Substitutions in a nanobody against a clostridial ClpX-type ZB domain-containing protein

The target, a ClpX-type ZB domain-containing protein from Clostridia: MDASRCLRCGNALTPDDTGAHRKLVNRGATAFICVRCLAGFLGVTEPFLREKIEYFRKSGCTLFQLQSSGDL

The starting nanobody, numbered sequentially along the chain, as is the target: QVQLQESGGGLVQAGGSLRLSCAASGSDSIFLVMGWYRQAPGKQRELVAHSLLYLDPIYADSVKGRFTISRDNAKNTVYLQMNSLKPEDTAVYYCNARDLTRNVRLLDYWGQGTQVTVSS

Co-folded model of the target and the binder:
């Protein structure tokens, strides 16, 4: 099982992708889908879900604290 | 096997209220998403509301402030309280439940639908 790739689309996962999956699907997950695929599953848009990720980050959720993008 | 059973539909005058229920059987799991879609004749099925397990509920703009979704996880049941009903709310309302397996397979279940008719 390749934990570095989205199991639905195959795209490379970022820390926000795996963080969102753990937050919103299964905290103990070791297999993931990306935020785009997760948004489709939840019935929301990708921008909406990324806004929620920013909310969680700014609220101190540790799943989103060490981001490779450097956004803070 | 998972089955979704809707109830609570019917005929109501504009301005009235209805409460829809949807009970899931055949699974002990708490679904990540339970919600309601509706379809009027000649129109596409549209989202009405989703109860998300780990996020606040989502509502279509056309029903915000009038409809409230809630869930009883112990009964594996989702409810839609529909207030201030309008003729435009006339549709078949479908219950939907979604989950992801540990291997991230989509499970997607639908009820048979319940008719809501709002007369003017």

All structures and effects on binding described here were predicted by computation, and none was measured.

With the starting nanobody as the template, round 1 combined L55Y in CDR2 with V104Y in CDR3. L55 lay against target L24 and K52, and V104 against target L7, H21, A31 and I33. The variant was far inferior by the score. It could not be placed reliably on the target, perhaps because one or both aromatic rings were too large for their sites.

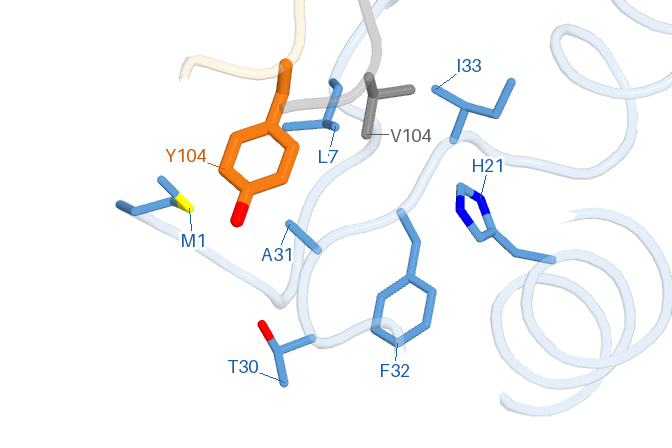
V104Y near target L7, H21, A31 and I33, with the old side chain gray, the new one orange and target residues blue. Here and below, any dashes link polar atoms that lie close in one sampled model; a bond that most other predictions lack is treated as absent in the text.

Round 2 tested N103S in CDR3, where the asparagine grazed target M1 and L7. The modelled interaction was essentially unchanged, and the template was kept. Serine still brushed L7, suggesting that this peripheral side chain contributed little.

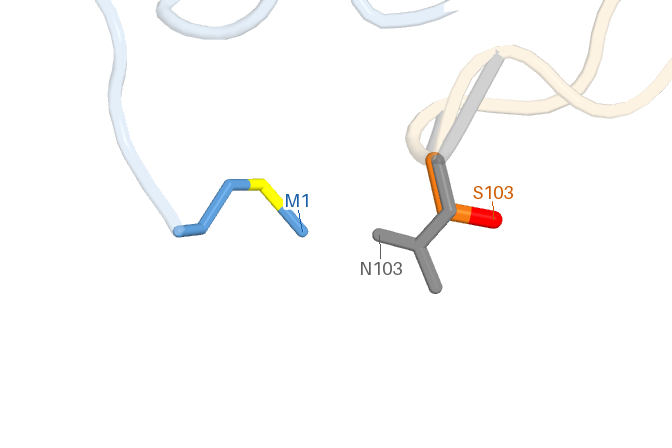
N103S beside target M1.

Round 3 paired L52Q and L55R in CDR2. L52 had only marginal contact with target L42, while L55 rested on target L24 and K52. The modelled interaction became much weaker, and no dependable binding arrangement emerged. Both substitutions made a greasy position polar, and arginine may also have been repelled by the target's K52.

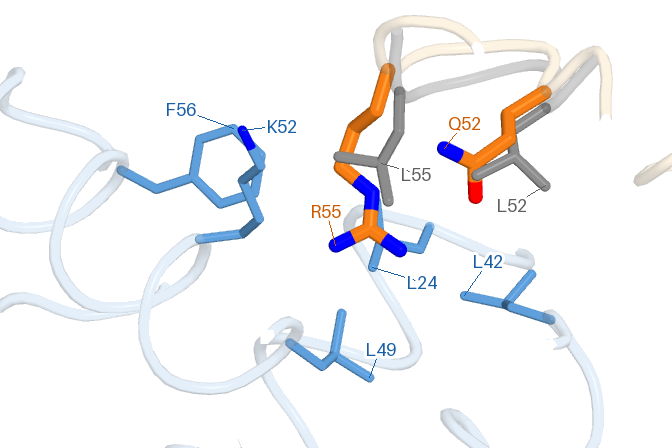
L55R and L52Q, laid onto the earlier design's pose, with target L24, L42, L49, K52 and F56.

In round 4, I58H in CDR2 accompanied L100V in CDR3. I58 contacted target V44 and F48, and L100 contacted target V25 and F41. The variant was comparable by the score and was not adopted. Valine kept both partners, but histidine kept only V44. Binder H50 gained contact with target G43 while binder V33 lost target F41, so small gains and losses may have cancelled.

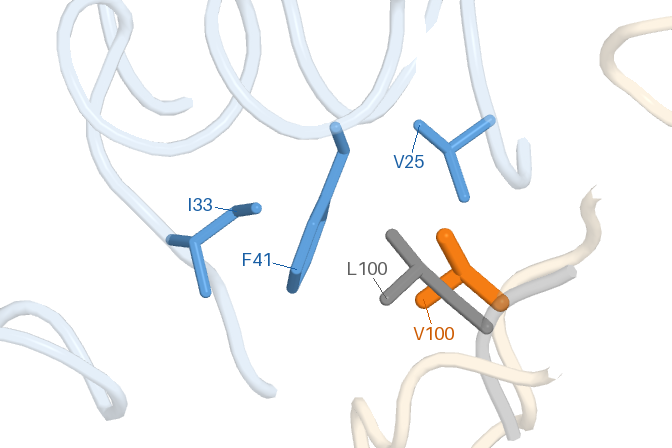
L100V with target V25, I33 and F41.

Round 5 introduced N103Q and L106I, both in CDR3. N103 skimmed target M1 and L7, and L106 lay against target F41. This variant was superior by the score and became the template. Q103 remained peripheral, whereas I106 retained F41 and also reached target R8. Isoleucine's different branching may have suited this surface, although neither substitution was tested alone.

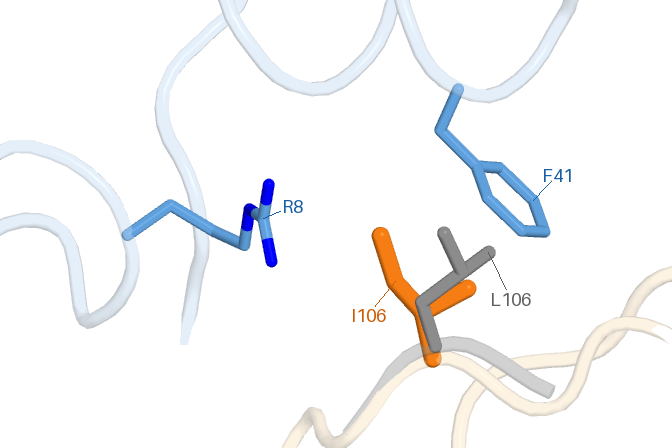
L106I with target R8 and F41.

Round 6 made L100I and V104T. The leucine sat against target V25 and F41, and the valine among target L7, H21, A31 and I33. The modelled interaction weakened. I100 kept the same partners, and T104 exchanged H21 for target F32. A hydroxyl among largely nonpolar neighbours may have been costly, but the altered shape at position 100 could also have mattered.

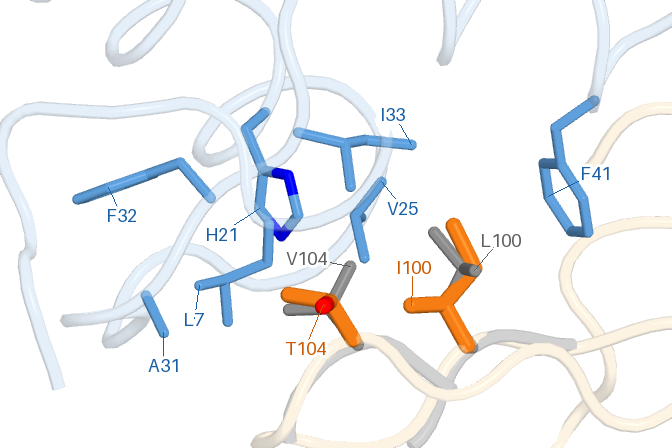
V104T and L100I with target L7, H21, V25, A31, F32, I33 and F41.

Round 7 combined H50M in CDR2 with L100V. H50 formed a hydrogen bond to the backbone of target L42, and L100 touched target V25 and F41. The result was inferior by the score. Valine again kept its partners, but methionine lay against L42 without the bond. Binder V33 also lost target L42, and binder I58 lost target V44. Since L100V had been tolerated in round 4, albeit in different company, the loss of a polar side chain at 50 was the likelier cause.

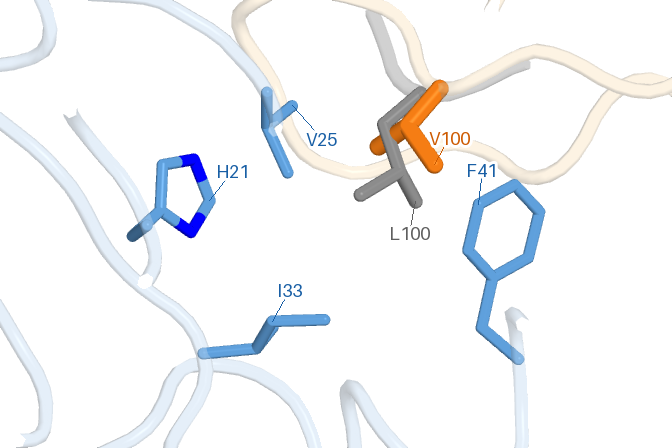
L100V with target H21, V25, I33 and F41.

Round 8 tested Y54G alone, removing a CDR2 ring that rested on target L24. The modelled interaction grew weaker. Glycine made only a glancing contact with target F56, and a new salt bridge between binder D56 and target K52 did not make up the difference. The tyrosine probably helped by covering the nonpolar side chain of L24.

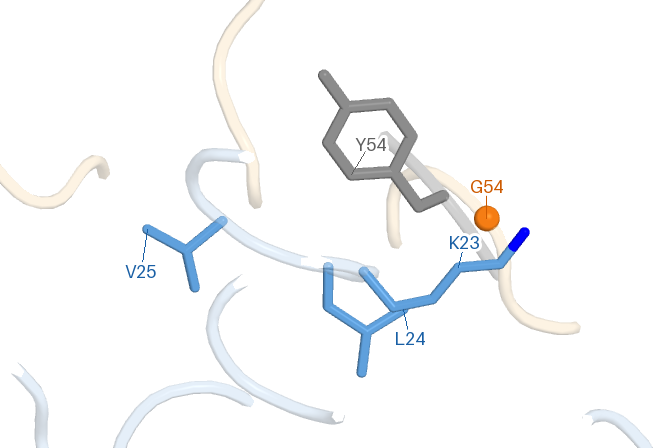
Y54G with target K23, L24 and V25.

Round 9 made the conservative substitution L55I. In the current template, L55 reached target F56 as well as L24 and K52. The variant proved inferior by the score. Isoleucine kept L24 and K52 but lost F56. The two residues are isomers, so shape was the probable explanation: isoleucine branches closer to the backbone and may have filled the far end of this site less well.

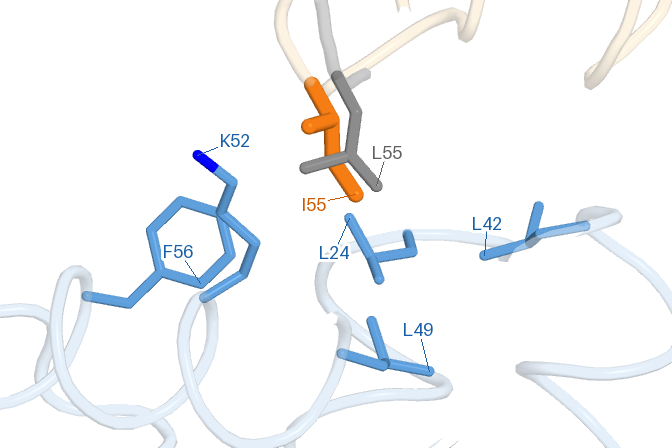
L55I with target L24, L42, L49, K52 and F56.

Round 10 examined R98I in CDR3. The arginine both lay against target F41 and donated a hydrogen bond to its backbone. The modelled interaction weakened greatly, and the complex had no trustworthy structure. Isoleucine offers a nonpolar surface, but it lacks arginine's reach and its side chain cannot form that bond.

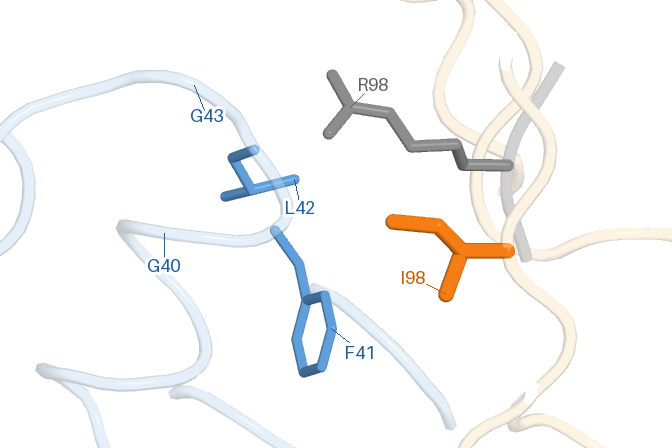
R98I with target G40, F41, L42 and G43.

Round 11 replaced the same arginine, with its bond and side-chain contact to target F41, through R98G. This was inferior to the template by the score. Glycine scarcely reached F41. Both replacements pointed to a need for a long hydrogen-bond donor, though the contacts did not explain why glycine cost less than isoleucine.

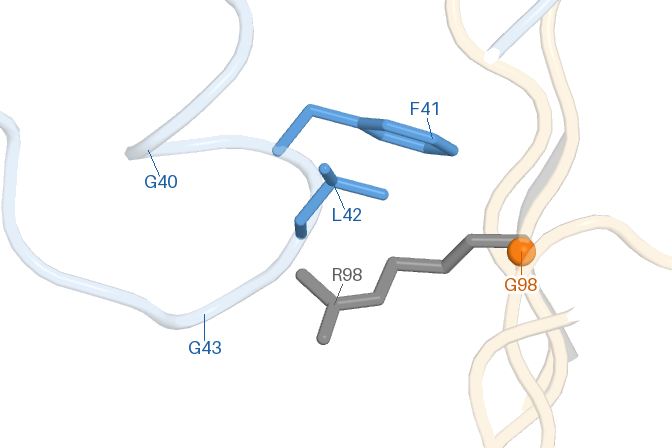
R98G with target G40, F41, L42 and G43.

Round 12 joined Y54I to L100W. Y54 covered target L24, and L100 lay against target V25 and F41. The variant was far inferior by the score, and its position on the target was uncertain. Tryptophan may have crowded a site that accommodated leucine, while the loss of the tyrosine ring could have added to the cost.

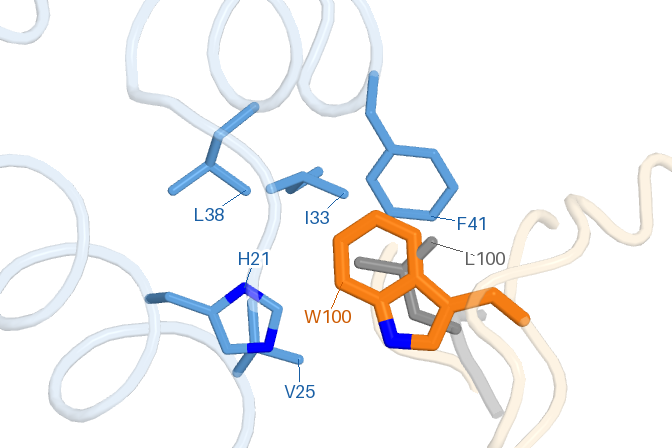
L100W with target H21, V25, I33, L38 and F41.

Round 13 changed two CDR2 residues with L52P and Y54T. L52 lightly touched target L42 and V44, and Y54 leaned on target L24. A weaker modelled interaction followed. Proline still grazed L42, and threonine both contacted L24 and hydrogen-bonded to its backbone, but binder L55 lost target F56. Proline's restricted backbone or threonine's smaller surface may have shifted the loop enough to outweigh the new bond.

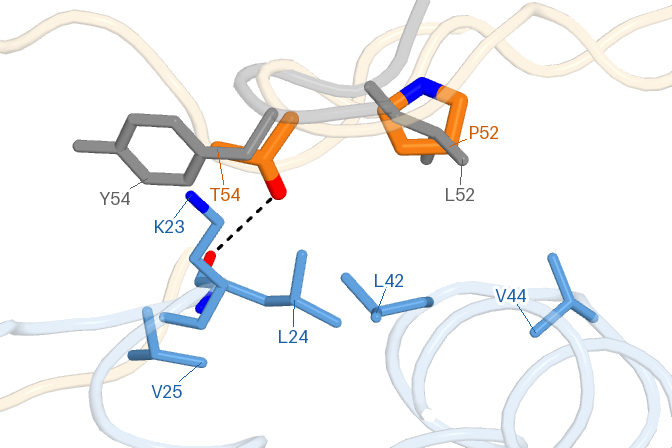
Y54T and L52P with target K23, L24, V25, L42 and V44.

Round 14 tested V104G, deleting the side chain that contacted target L7, H21, A31 and I33. The modelled interaction became stronger, and the variant was adopted as the template. The valine's contacts disappeared, but the backbone of G104 formed a hydrogen bond to target R8, and binder L100 gained target I33. Glycine probably let CDR3 settle into a shape that larger residues hindered, which was also consistent with the tyrosine and threonine variants. A side chain with many neighbours was therefore not necessarily a helpful one.

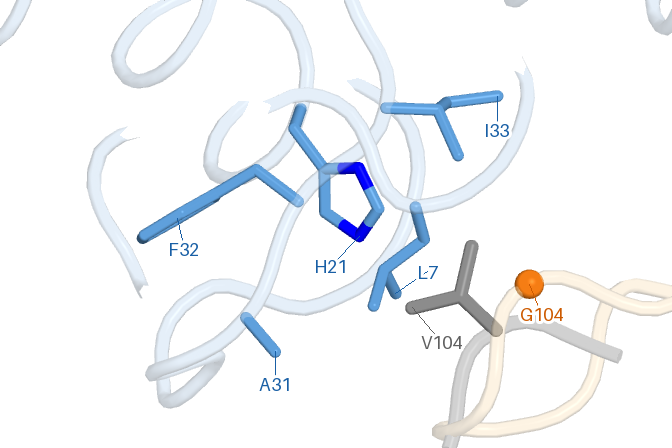
V104G with target L7, H21, A31, F32 and I33.

Round 15 combined H50Q and I58Q. In this template H50 no longer made its hydrogen bond and only brushed target L42 and G43, while I58 lay against target V44 and F48. The pair was superior by the score and was carried forward as the template. Q50 restored the bond to the L42 backbone, and Q58 kept both of isoleucine's partners. Glutamine's flexible chain and terminal amide could plausibly serve both purposes, but the contribution of each substitution was not separated.

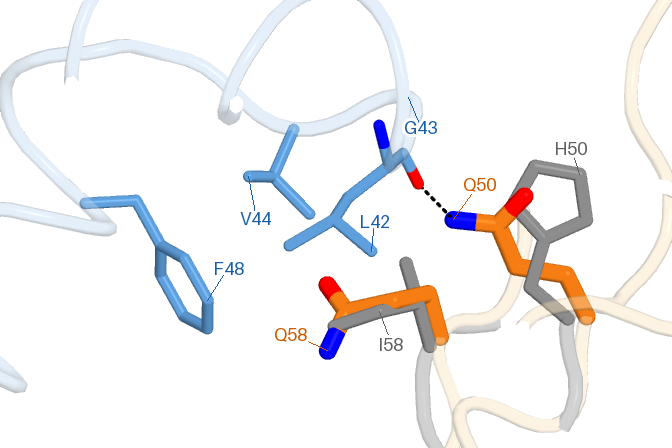
I58Q and H50Q with target L42, G43, V44 and F48.

Round 16 brought together L32F in CDR1 and Y54D. L32 contacted target V25 and F41, and Y54 contacted target L24. The modelled interaction was much weaker. F32 touched L24 and V25 but not F41, D54 only skimmed target K23, L24 and F56, and binder Q50 lost its bond to target L42. Binder L52 gained contact with L42 and binder D56 formed a salt bridge with target K52, yet these additions apparently could not offset the losses at L24, F41 and the L42 backbone.

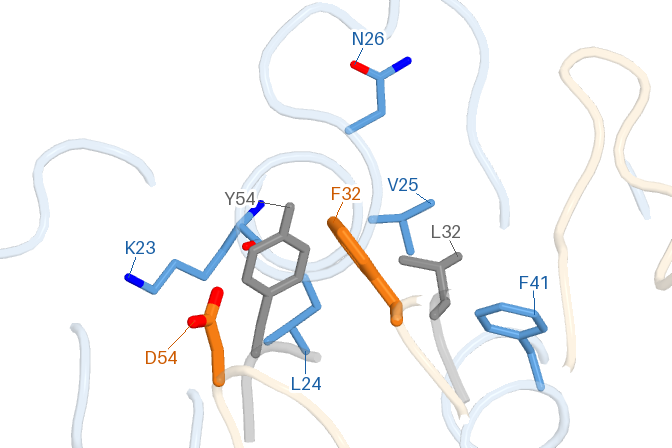
L32F and Y54D with target K23, L24, V25, N26 and F41.

Round 17 applied L32Y and Y54Q to the same positions, where leucine met target V25 and F41 and tyrosine met target L24. The variant was far inferior by the score. Y32 contacted V25 and bonded to its backbone but lost F41, while Q54 stayed against L24. Binder Q50 gained a bond to the backbone of target G43 and binder L52 gained target L42, but binder L100 lost V25. Both aromatic residues at 32 had thus given up F41, suggesting a poor fit, although each had come with the loss of Y54.

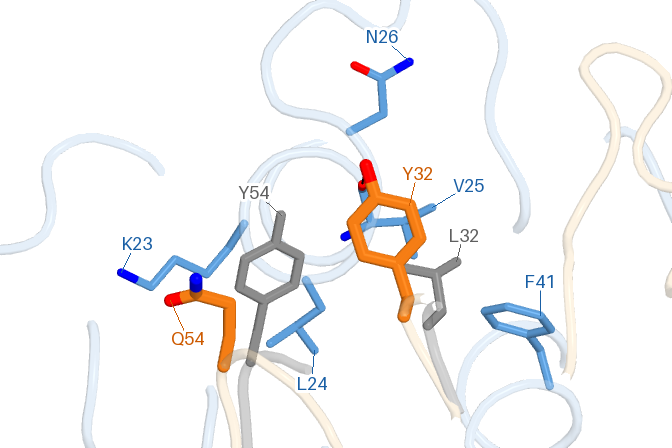
L32Y and Y54Q with target K23, L24, V25, N26 and F41.

Round 18 tested L52Y with L100Y. L52 grazed target L42 and V44, and L100 contacted target V25, I33 and F41. The modelled interaction weakened sharply. Y52 lay against L42 and bonded to its backbone, Y100 exchanged I33 for target H21, and binder Q58 lost target V44. One or both rings may have displaced the surrounding loops, so that an extra hydrogen bond again failed to signal a better fit.

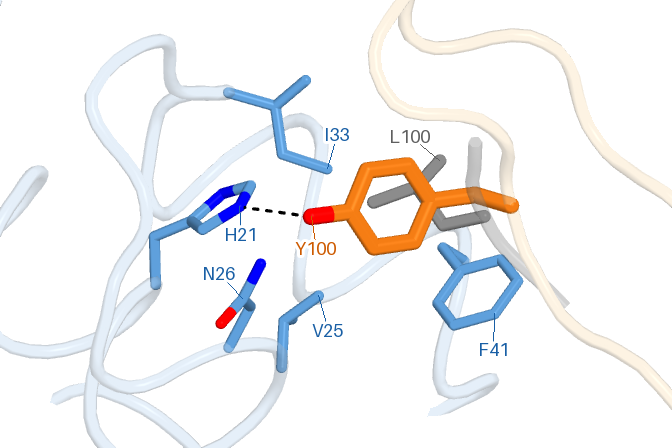
L100Y with target H21, V25, N26, I33 and F41.

The best design overall was the template from round 15, carrying H50Q, I58Q, N103Q, V104G and L106I. It was far superior to the starting nanobody by the score, and its interface was predicted with confidence.

Its sequence: QVQLQESGGGLVQAGGSLRLSCAASGSDSIFLVMGWYRQAPGKQRELVAQSLLYLDPQYADSVKGRFTISRDNAKNTVYLQMNSLKPEDTAVYYCNARDLTRQGRILDYWGQGTQVTVSS

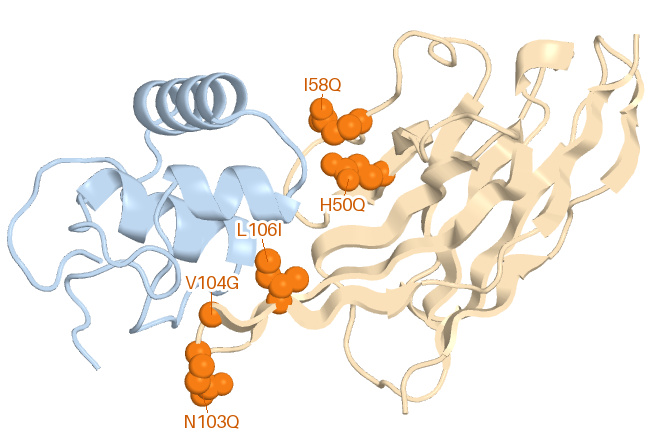
The final complex, with the target pale blue, the binder pale orange and side chains that differ from the start shown as orange spheres.

The predictions favored a binder that surrounded the target's helical residues V25, F41 and L42 with small or medium aliphatic side chains, supplied by L32, V33, L100 and I106. On the neighbouring surface, they favored binder Y54 over target L24, and leucine specifically at binder position 55, against target L24, K52 and F56. Target V44 and F48 accepted either isoleucine or glutamine at binder position 58.

The favored polar contacts mostly involved backbone atoms. Binder R98 bonded to the backbone of target F41 and L42, and binder Q50 to that of L42, so both positions appeared to need hydrogen-bond donors with sufficient reach. Glycine was preferred at binder position 104, where its own backbone bonded to target R8, while binder position 103 seemed tolerant.

The predictions argued against replacing R98 or Y54, or altering even the shape of L55. Variants with aromatic residues at binder positions 32, 52, 55, 100 or 104 all fared much worse, though always with a second substitution present. New hydrogen bonds and salt bridges offered no predicted advantage when they came at the expense of the established fit around target L24, V25, F41 and L42.